# Shaping a nanobody against muconolactone D-isomerase

The target was muconolactone D-isomerase from an unclassified Rhodanobacter. Its site was a largely acidic surface formed by two helices, a short stretch of strand and the adjoining loops.

Target sequence: MNFLLNIIVRMQDVDASTKCALMKQEHIAAREHIANGQLRHIWRTPAQSGNWSIWDVDSTTELHEIVSGLPLYPWMTVTVHPLAAHPLMPHVKEAGLSGSDT

Starting nanobody (VHH): QVQLVESGGGLVQPRGSLRLSCAASGFTFSDYYMSWYRQAPGKEREMVSTIRSSGRVTNYSDSVKGRFTISRDNAKNTVYLHMNSLKPEDTAVYYCNAPFIKSIPWGQGTQVTVSS

This is the structural model for those sequences.
């Protein structure tokens, strides 16, 4: 199941050393979800603290647990857009991306 | 109470085989991906393999690719690791988990020892 997420991050009152440690933990978690084929794409939102991402997960419960377990979740505003298959792109596998970036 | 119990470890000769099992209880096992991790003495825990809740997608570390096979049985709330062509460097405590799912605690693990 595919989901488009928008994440906005606001950490105004977090000290620099805590923010650095949390960002490291966030990147470790994200890299594992990339390796597991769950986090398919992630882009920075230009001029914002946050991102747009595409997640392939097997249920809404799994998506909720993954996102709510991210180290930055207490500072995130998350918007979730469920995506269905489109007839013009019936097999949206990132042909060539999964093998070329690793 | 959420619980993961690893089993099937033991002493095995090089090029031998083992099957590890991880029994889950206290949560809806079929809702979650599961991974095997291992930790050798004095080393950090490392990911070995991952299987999605559907059983369709697996990931293997380069060190085990082609030798280990992950599988799951959602009706039995169990994830498996079939280990073939075992090497001394596979010696570790093996754990199952989904560590970025905060509701799932670590189990005690199962010891695998590969020696001649």
């Amino acid at each position: 199941m595919n989901f488009l997420l928008n994440i906005i991050v606001r950490m105004q009152d977090v000290d620099a050393s805590t923010k650095c440690a949390l960002m490291k933990q966030e990147h470790i978690a994200a890299r594992e979800h990339i390796a597991n084929g769950q986090l398919r794409h992630i882009w920075r939102t230009p001029a914002q603290s946050g991102n747009w991402s595409i997640w392939d997960v097997d249920s809404t419960t799994e998506l909720h647990e993954i996102v709510s377990g991210l180290p930055l979740y207490p500072w995130m505003t998350v918007t979730v857009h469920p995506l269905a298959a489109h007839p013009l792109m019936p097999h949206v596998k990132e042909a060539g991306l999964s093998g070329s970036d690793t | 109470q959420v619980q993961l119990v690893e089993s099937g470890g033991g002493l095995v000769q090089p090029r031998g085989s083992l099957r590890l099992s991880c029994a889950a209880s206290g949560f809806t096992f079929s809702d979650y991906y599961m991974s095997w991790y291992r930790q050798a003495p004095g080393k950090e825990r490392e990911m070995v393999s991952t299987i999605r809740s559907s059983g369709r997608v697996t990931n293997y570390s380069d060190s085990v690719k082609g030798r280990f096979t992950i599988s799951r049985d959602n009706a039995k709330n169990t994830v498996y690791l079939h280990m073939n062509s075992l090497k001394p460097e596979d010696t570790a405590v093996y754990y199952c988990n989904a560590p970025f799912i905060k509701s799932i605690p670590w189990g005690q693990g199962t010891q695998v020892t590969v020696s001649s």

Numbering ran sequentially along each chain, without an antibody scheme. All structures and outcomes were computed predictions, not laboratory measurements. Each candidate was made from, and compared with, the best design so far, called the template.

## CDR2 and its neighbours at the acidic edge

The first candidate carried p.Arg52Tyr/p.Ser54Thr. Binder Arg52 had formed salt bridges with target Asp56 and Asp58, while binder Ser54 only grazed Asp58. Checked in silico, the pair looked like a downgrade. No reliable pose emerged, plausibly because tyrosine could not replace the positive charge between two carboxylates.

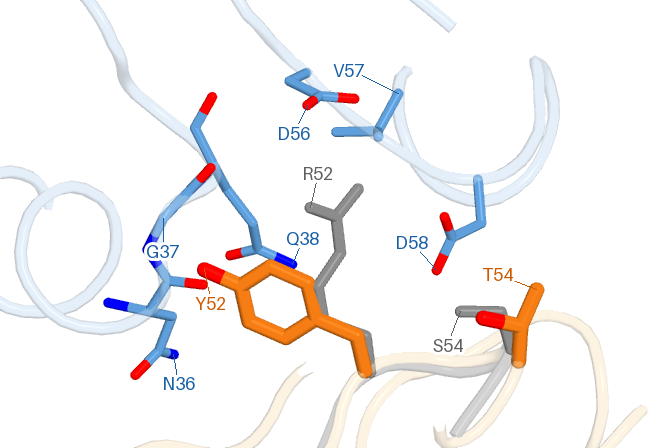
Substitutions p.Arg52Tyr/p.Ser54Thr are overlaid on the template pose, with old side chains gray, new ones orange and target residues, including Asp56 and Asp58, blue. Dashes in these pictures mark polar contacts in a single prediction; the text counts only contacts that most of the models share.

In p.Tyr33Gln/p.Arg52Tyr, the same arginine was replaced along with binder Tyr33, whose ring had rested on target His33 and Ile66. Predicted affinity decreased relative to the template. The binding geometry was uncertain, and the missing arginine was again a likely contributor.

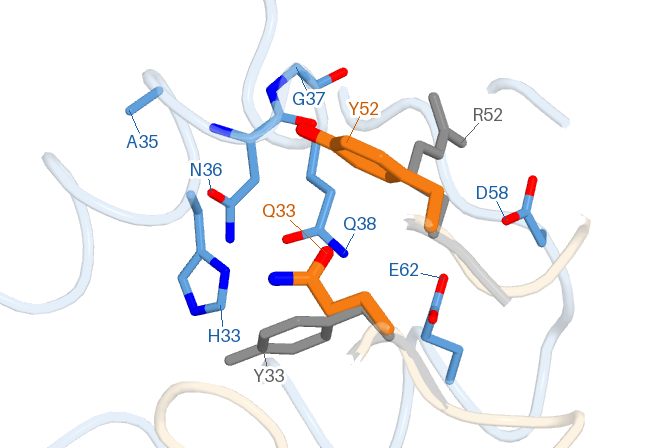
Substitutions p.Tyr33Gln/p.Arg52Tyr are overlaid on the template pose near target His33, Asp58 and Glu62.

Candidate p.Ser54Tyr/p.Ile101His altered the serine near target Asp58 and a CDR3 isoleucine that had lain against target Glu65. It was flagged for lower predicted affinity. Without a dependable pose, the contacts offered no explanation.

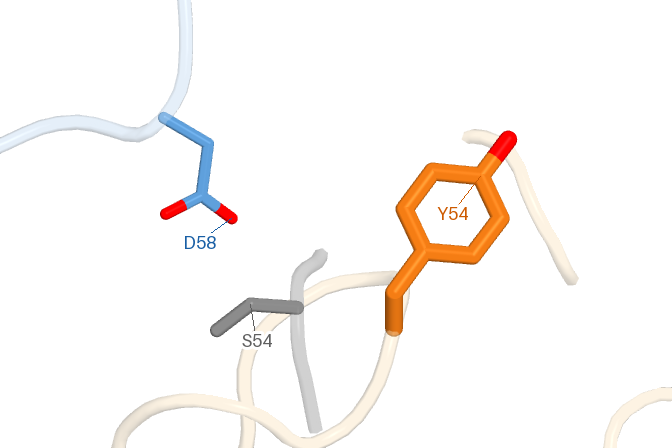
Substitution p.Ser54Tyr is shown beside target Asp58.

The pair p.Thr50Leu/p.Ser53Lys replaced two small hydroxyl residues, hydrogen bonded to target Asn36 and Asp58 respectively. Computed affinity worsened. The binder could not be placed with confidence; leucine's inability to make a side-chain hydrogen bond, or lysine's length, may have mattered.

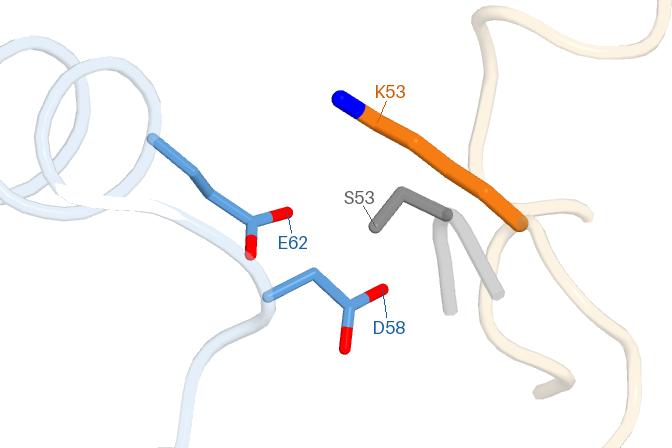
Substitution p.Ser53Lys is shown with target Asp58 and Glu62.

## The loops along the target's helices

With p.Asp31Thr/p.Ile101Lys, the changes fell on residues that had touched target Thr61 and Glu65. The modelled binder held the target less firmly. Its pose was unresolved, and adding positive charge near a glutamate had apparently not been enough.

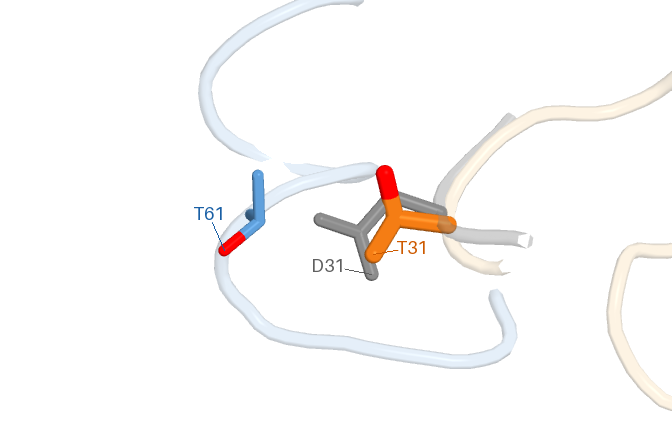
Substitution p.Asp31Thr is shown beside target Thr61.

Candidate p.Asp31His/p.Ser53Arg changed the aspartate against target Thr61 and the serine bonded to target Asp58. The expected effect on affinity was detrimental. No trustworthy contacts were available, although arginine, like lysine, may have been too long for binder position 53.

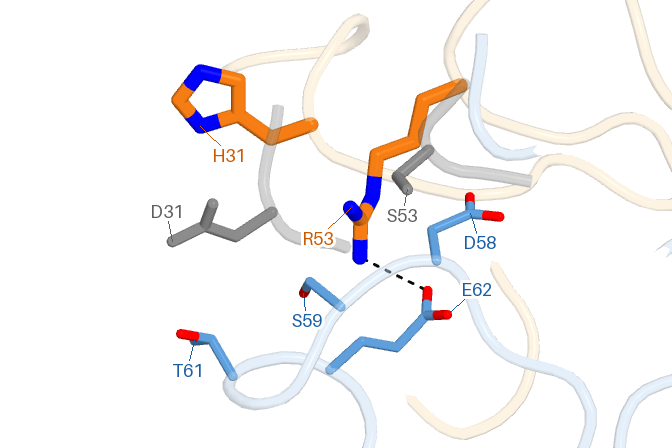
Substitutions p.Asp31His/p.Ser53Arg are shown with target Asp58, Ser59, Thr61 and Glu62.

In p.Tyr32Asn/p.Arg56Tyr, binder Tyr32 had leaned on target Glu65, whereas binder Arg56 had no steady partner. In silico, this appeared to be a poorer binder. Its placement was uncertain, and losing either the ring at position 32 or a positive charge could have contributed.

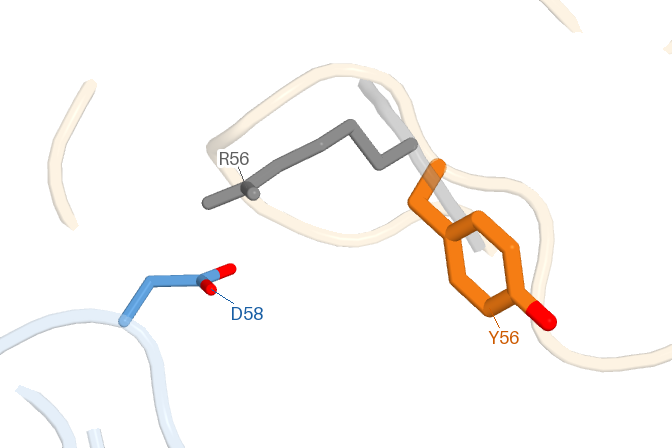
Substitution p.Arg56Tyr is overlaid on the template pose near target Asp58.

The pair p.Ser53Asn/p.Asn59Tyr replaced the serine bonded to target Asp58 and an asparagine resting on target Ala35. Against the template, predicted affinity fell. No convincing pose showed which substitution was responsible.

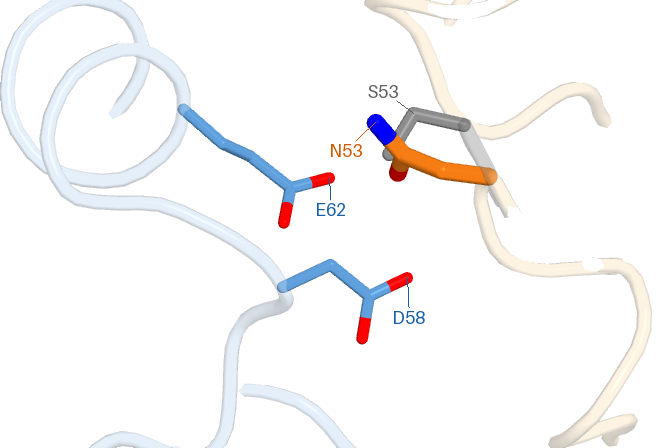
Substitution p.Ser53Asn is shown with target Asp58 and Glu62.

Candidate p.Tyr32Lys/p.Pro99Tyr exchanged the ring on target Glu65 and a CDR3 proline that had brushed target Glu32. The prediction flagged affinity as down. The complex was poorly defined, perhaps because the ring was missed or because proline had helped to shape the loop.

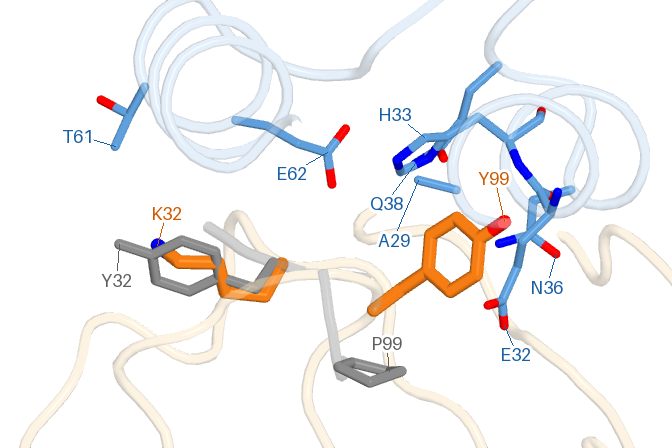
Substitutions p.Tyr32Lys/p.Pro99Tyr are overlaid on the template pose near target Glu32, His33, Asn36 and Glu62.

In p.Thr50Leu/p.Lys102Tyr, the threonine had bonded to target Asn36 and the lysine had lain over target Gly69. Modelled affinity worsened, so the starting design remained the template. Neither candidate with binder Leu50 gave a reliable pose, which hinted that a small polar residue suited that position.

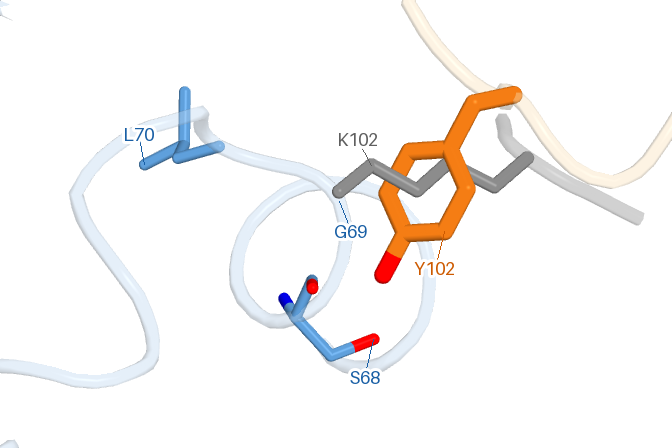
Substitution p.Lys102Tyr is overlaid on the template pose beside target Ser68, Gly69 and Leu70.

## CDR1 and the centre of the site

Candidate p.Tyr33Arg/p.Ser53Asn replaced the ring on target His33 and Ile66 and the serine bonded to target Asp58. The binder was predicted to hold the target far more firmly, and it became the template.

The pose shifted. Binder Arg33 formed salt bridges with target Asp58 and Glu62, hydrogen bonded to the backbone of target Asn36 and Asp56, and lay against target Gln38. Binder Asn53 nestled against target Asp58 and bonded to its backbone. Binder Asp31 and Tyr32 gained hydrogen bonds to target Thr61 and Glu65, while binder Tyr37 and Arg52 lost theirs to target Glu32 and the Asp56 backbone. Because p.Ser53Asn had also appeared in a losing pair, arginine's fit among the acidic residues seemed the likelier cause, although neither substitution was tested alone.

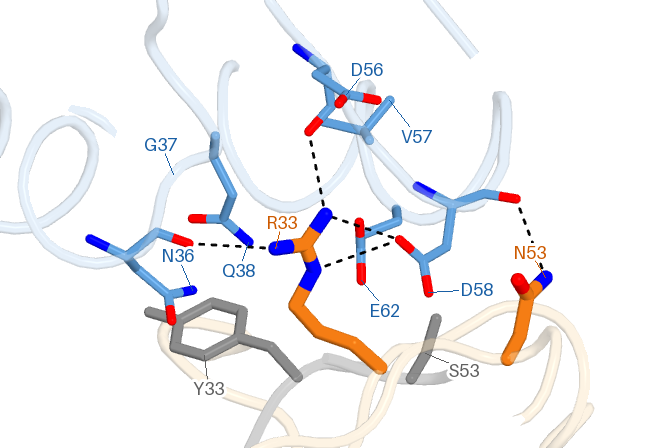
Substitutions p.Tyr33Arg/p.Ser53Asn are shown with target Asn36, Gln38, Asp56, Asp58 and Glu62.

Next came p.Tyr32Phe/p.Arg33Met. Binder Tyr32 had touched target Glu62 and bonded to target Glu65, and binder Arg33 had supplied the new salt bridges. In silico the candidate looked like an upgrade, and both substitutions were carried forward.

The pose moved again. Binder Phe32 rested on target Glu62 and Glu65. Binder Met33 lay along target Asn36 and Gln38, keeping its backbone hydrogen bonds to target Asp58 and Glu62. Binder Tyr37 and Arg52 recovered their lost bonds, while binder Asp31 let go of target Thr61. Charge at position 33 was therefore dispensable here; what arginine and methionine shared, a long flexible chain, probably mattered more.

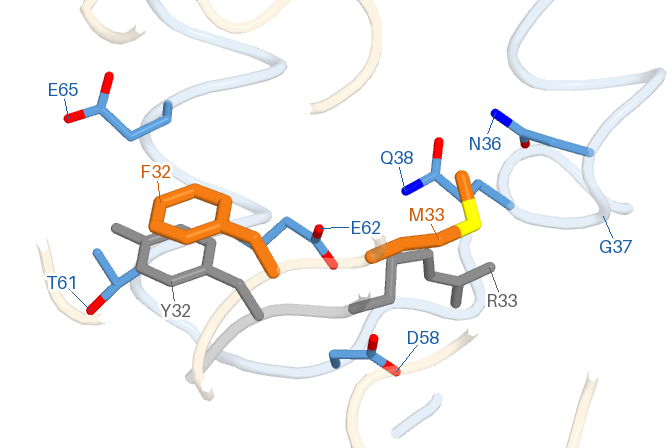
Substitutions p.Tyr32Phe/p.Arg33Met are shown with target Asn36, Gln38, Glu62 and Glu65.

In p.Asp31Asn/p.Phe100Gly, binder Asp31 had contacted target Ser59, and binder Phe100 had covered target Ile28, Ala29 and Glu32. Predicted affinity increased, and this candidate became the template.

Binder Asn31 kept the same contact and backbone hydrogen bond with target Ser59, whereas binder Gly100 only skimmed target His33, Glu65 and Ile66. These contacts did not explain the gain. Removing a negative charge near an acidic surface may have helped, or glycine may have let CDR3 settle more comfortably.

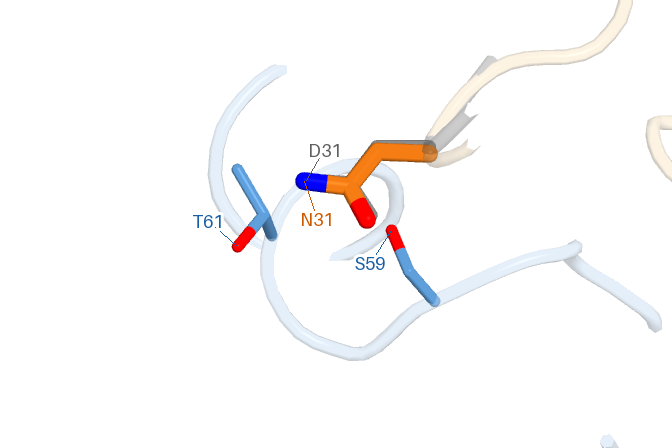
Substitution p.Asp31Asn is shown with target Ser59 and Thr61.

## Where CDR1 meets CDR2

Candidate p.Asn31His/p.Arg52His replaced the asparagine on target Ser59 and the arginine bridging target Asp56 and Asp58. It was flagged for a large drop in predicted affinity. No credible pose remained. Histidine, shorter than arginine and mostly neutral, probably failed to sustain the salt bridges, consistent with the earlier tyrosine candidates.

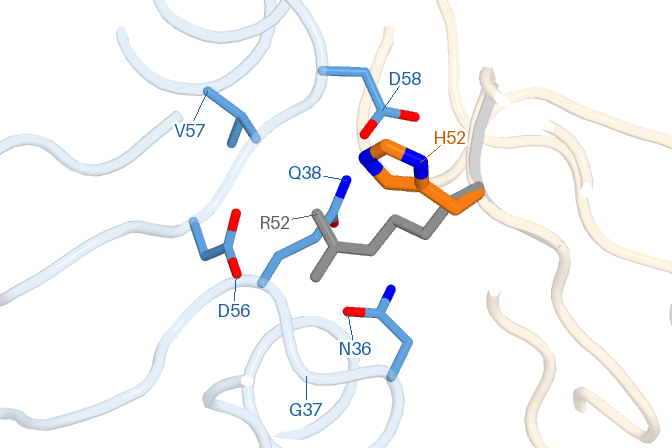
Substitution p.Arg52His is overlaid on the template pose near target Gly37, Asp56 and Asp58.

The pair p.Phe32Tyr/p.Asn53Arg altered the ring on target Glu62 and the asparagine against target Asp58. Computed affinity worsened sharply.

Binder Tyr32 hydrogen bonded to target Glu65, binder Arg53 kept the contacts with target Asp58, and binder Pro99 reached target Asn36. However, binder Asn59 lost its bond to the backbone of target Ala35, and binder Ser103 lost its bond to target Glu65. The tyrosine may have competed for that glutamate, or the arginine may have displaced CDR2, but the contacts hardly accounted for so large a loss.

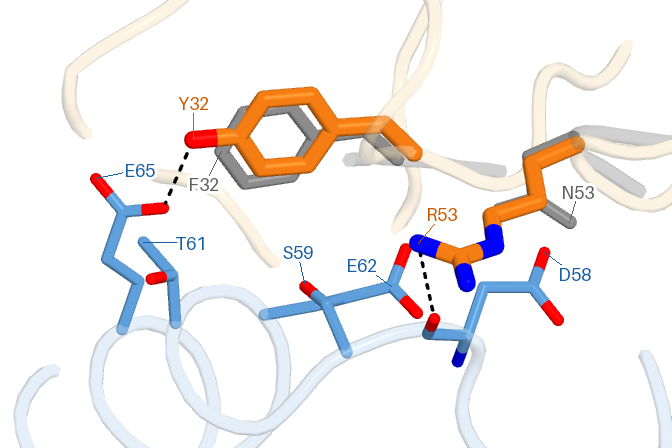
Substitutions p.Phe32Tyr/p.Asn53Arg are shown with target Asp58, Glu62 and Glu65.

In p.Phe32Asn/p.Val57Tyr, the ring on target Glu62 was exchanged together with a valine that had no stable target contact. The modelled binder held the target much less firmly. Its pose was indeterminate, as with every non-aromatic residue tried at binder position 32, which suggested that the ring mattered.

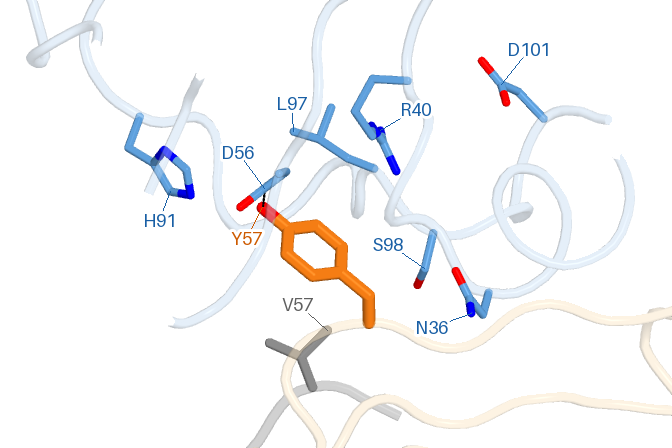
Substitution p.Val57Tyr is shown with target residues including Asn36, Arg40 and Asp56.

## The interface as a whole

The best design carried p.Asp31Asn/p.Tyr32Phe/p.Tyr33Met/p.Ser53Asn/p.Phe100Gly. It was predicted to bind far better than the starting nanobody, and its interface was modelled with confidence.

Final sequence: QVQLVESGGGLVQPRGSLRLSCAASGFTFSNFMMSWYRQAPGKEREMVSTIRNSGRVTNYSDSVKGRFTISRDNAKNTVYLHMNSLKPEDTAVYYCNAPGIKSIPWGQGTQVTVSS

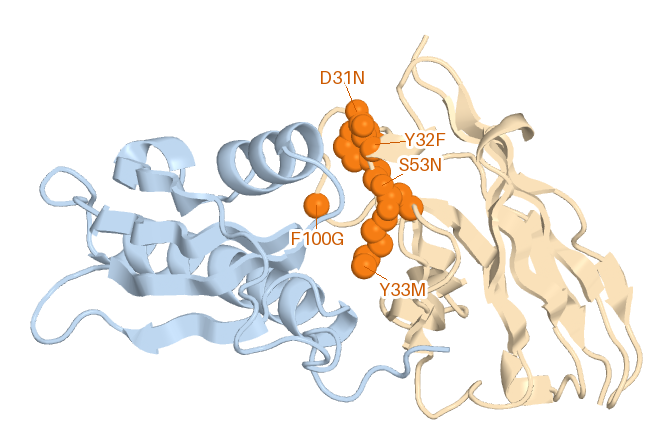
The final complex is shown with the target pale blue, the binder pale orange and the side chains that differ from the start as orange spheres.

In CDR2, the predictions favored Arg52 to pair with target Asp56 and Asp58, a compact polar Asn53 against target Asp58, and Thr50 and Asn59 beside target Asn36 and Ala35. In CDR1, they favored neutral Asn31 on target Ser59, aromatic Phe32 on target Glu62, and long, flexible Met33 along target Asn36 and Gln38. Framework Tyr37 bonded to target Glu32, while CDR3 residues Ile101, Lys102 and Ser103 covered the target helix bearing Glu65, Ile66 and Gly69.

The predictions disfavored binders that replaced Arg52 or Ile101, lost the ring at position 32, placed leucine at 50, or put a long basic side chain at 53, despite the site's acidity. Because every substitution came with a partner, each of these positional preferences remained an inference.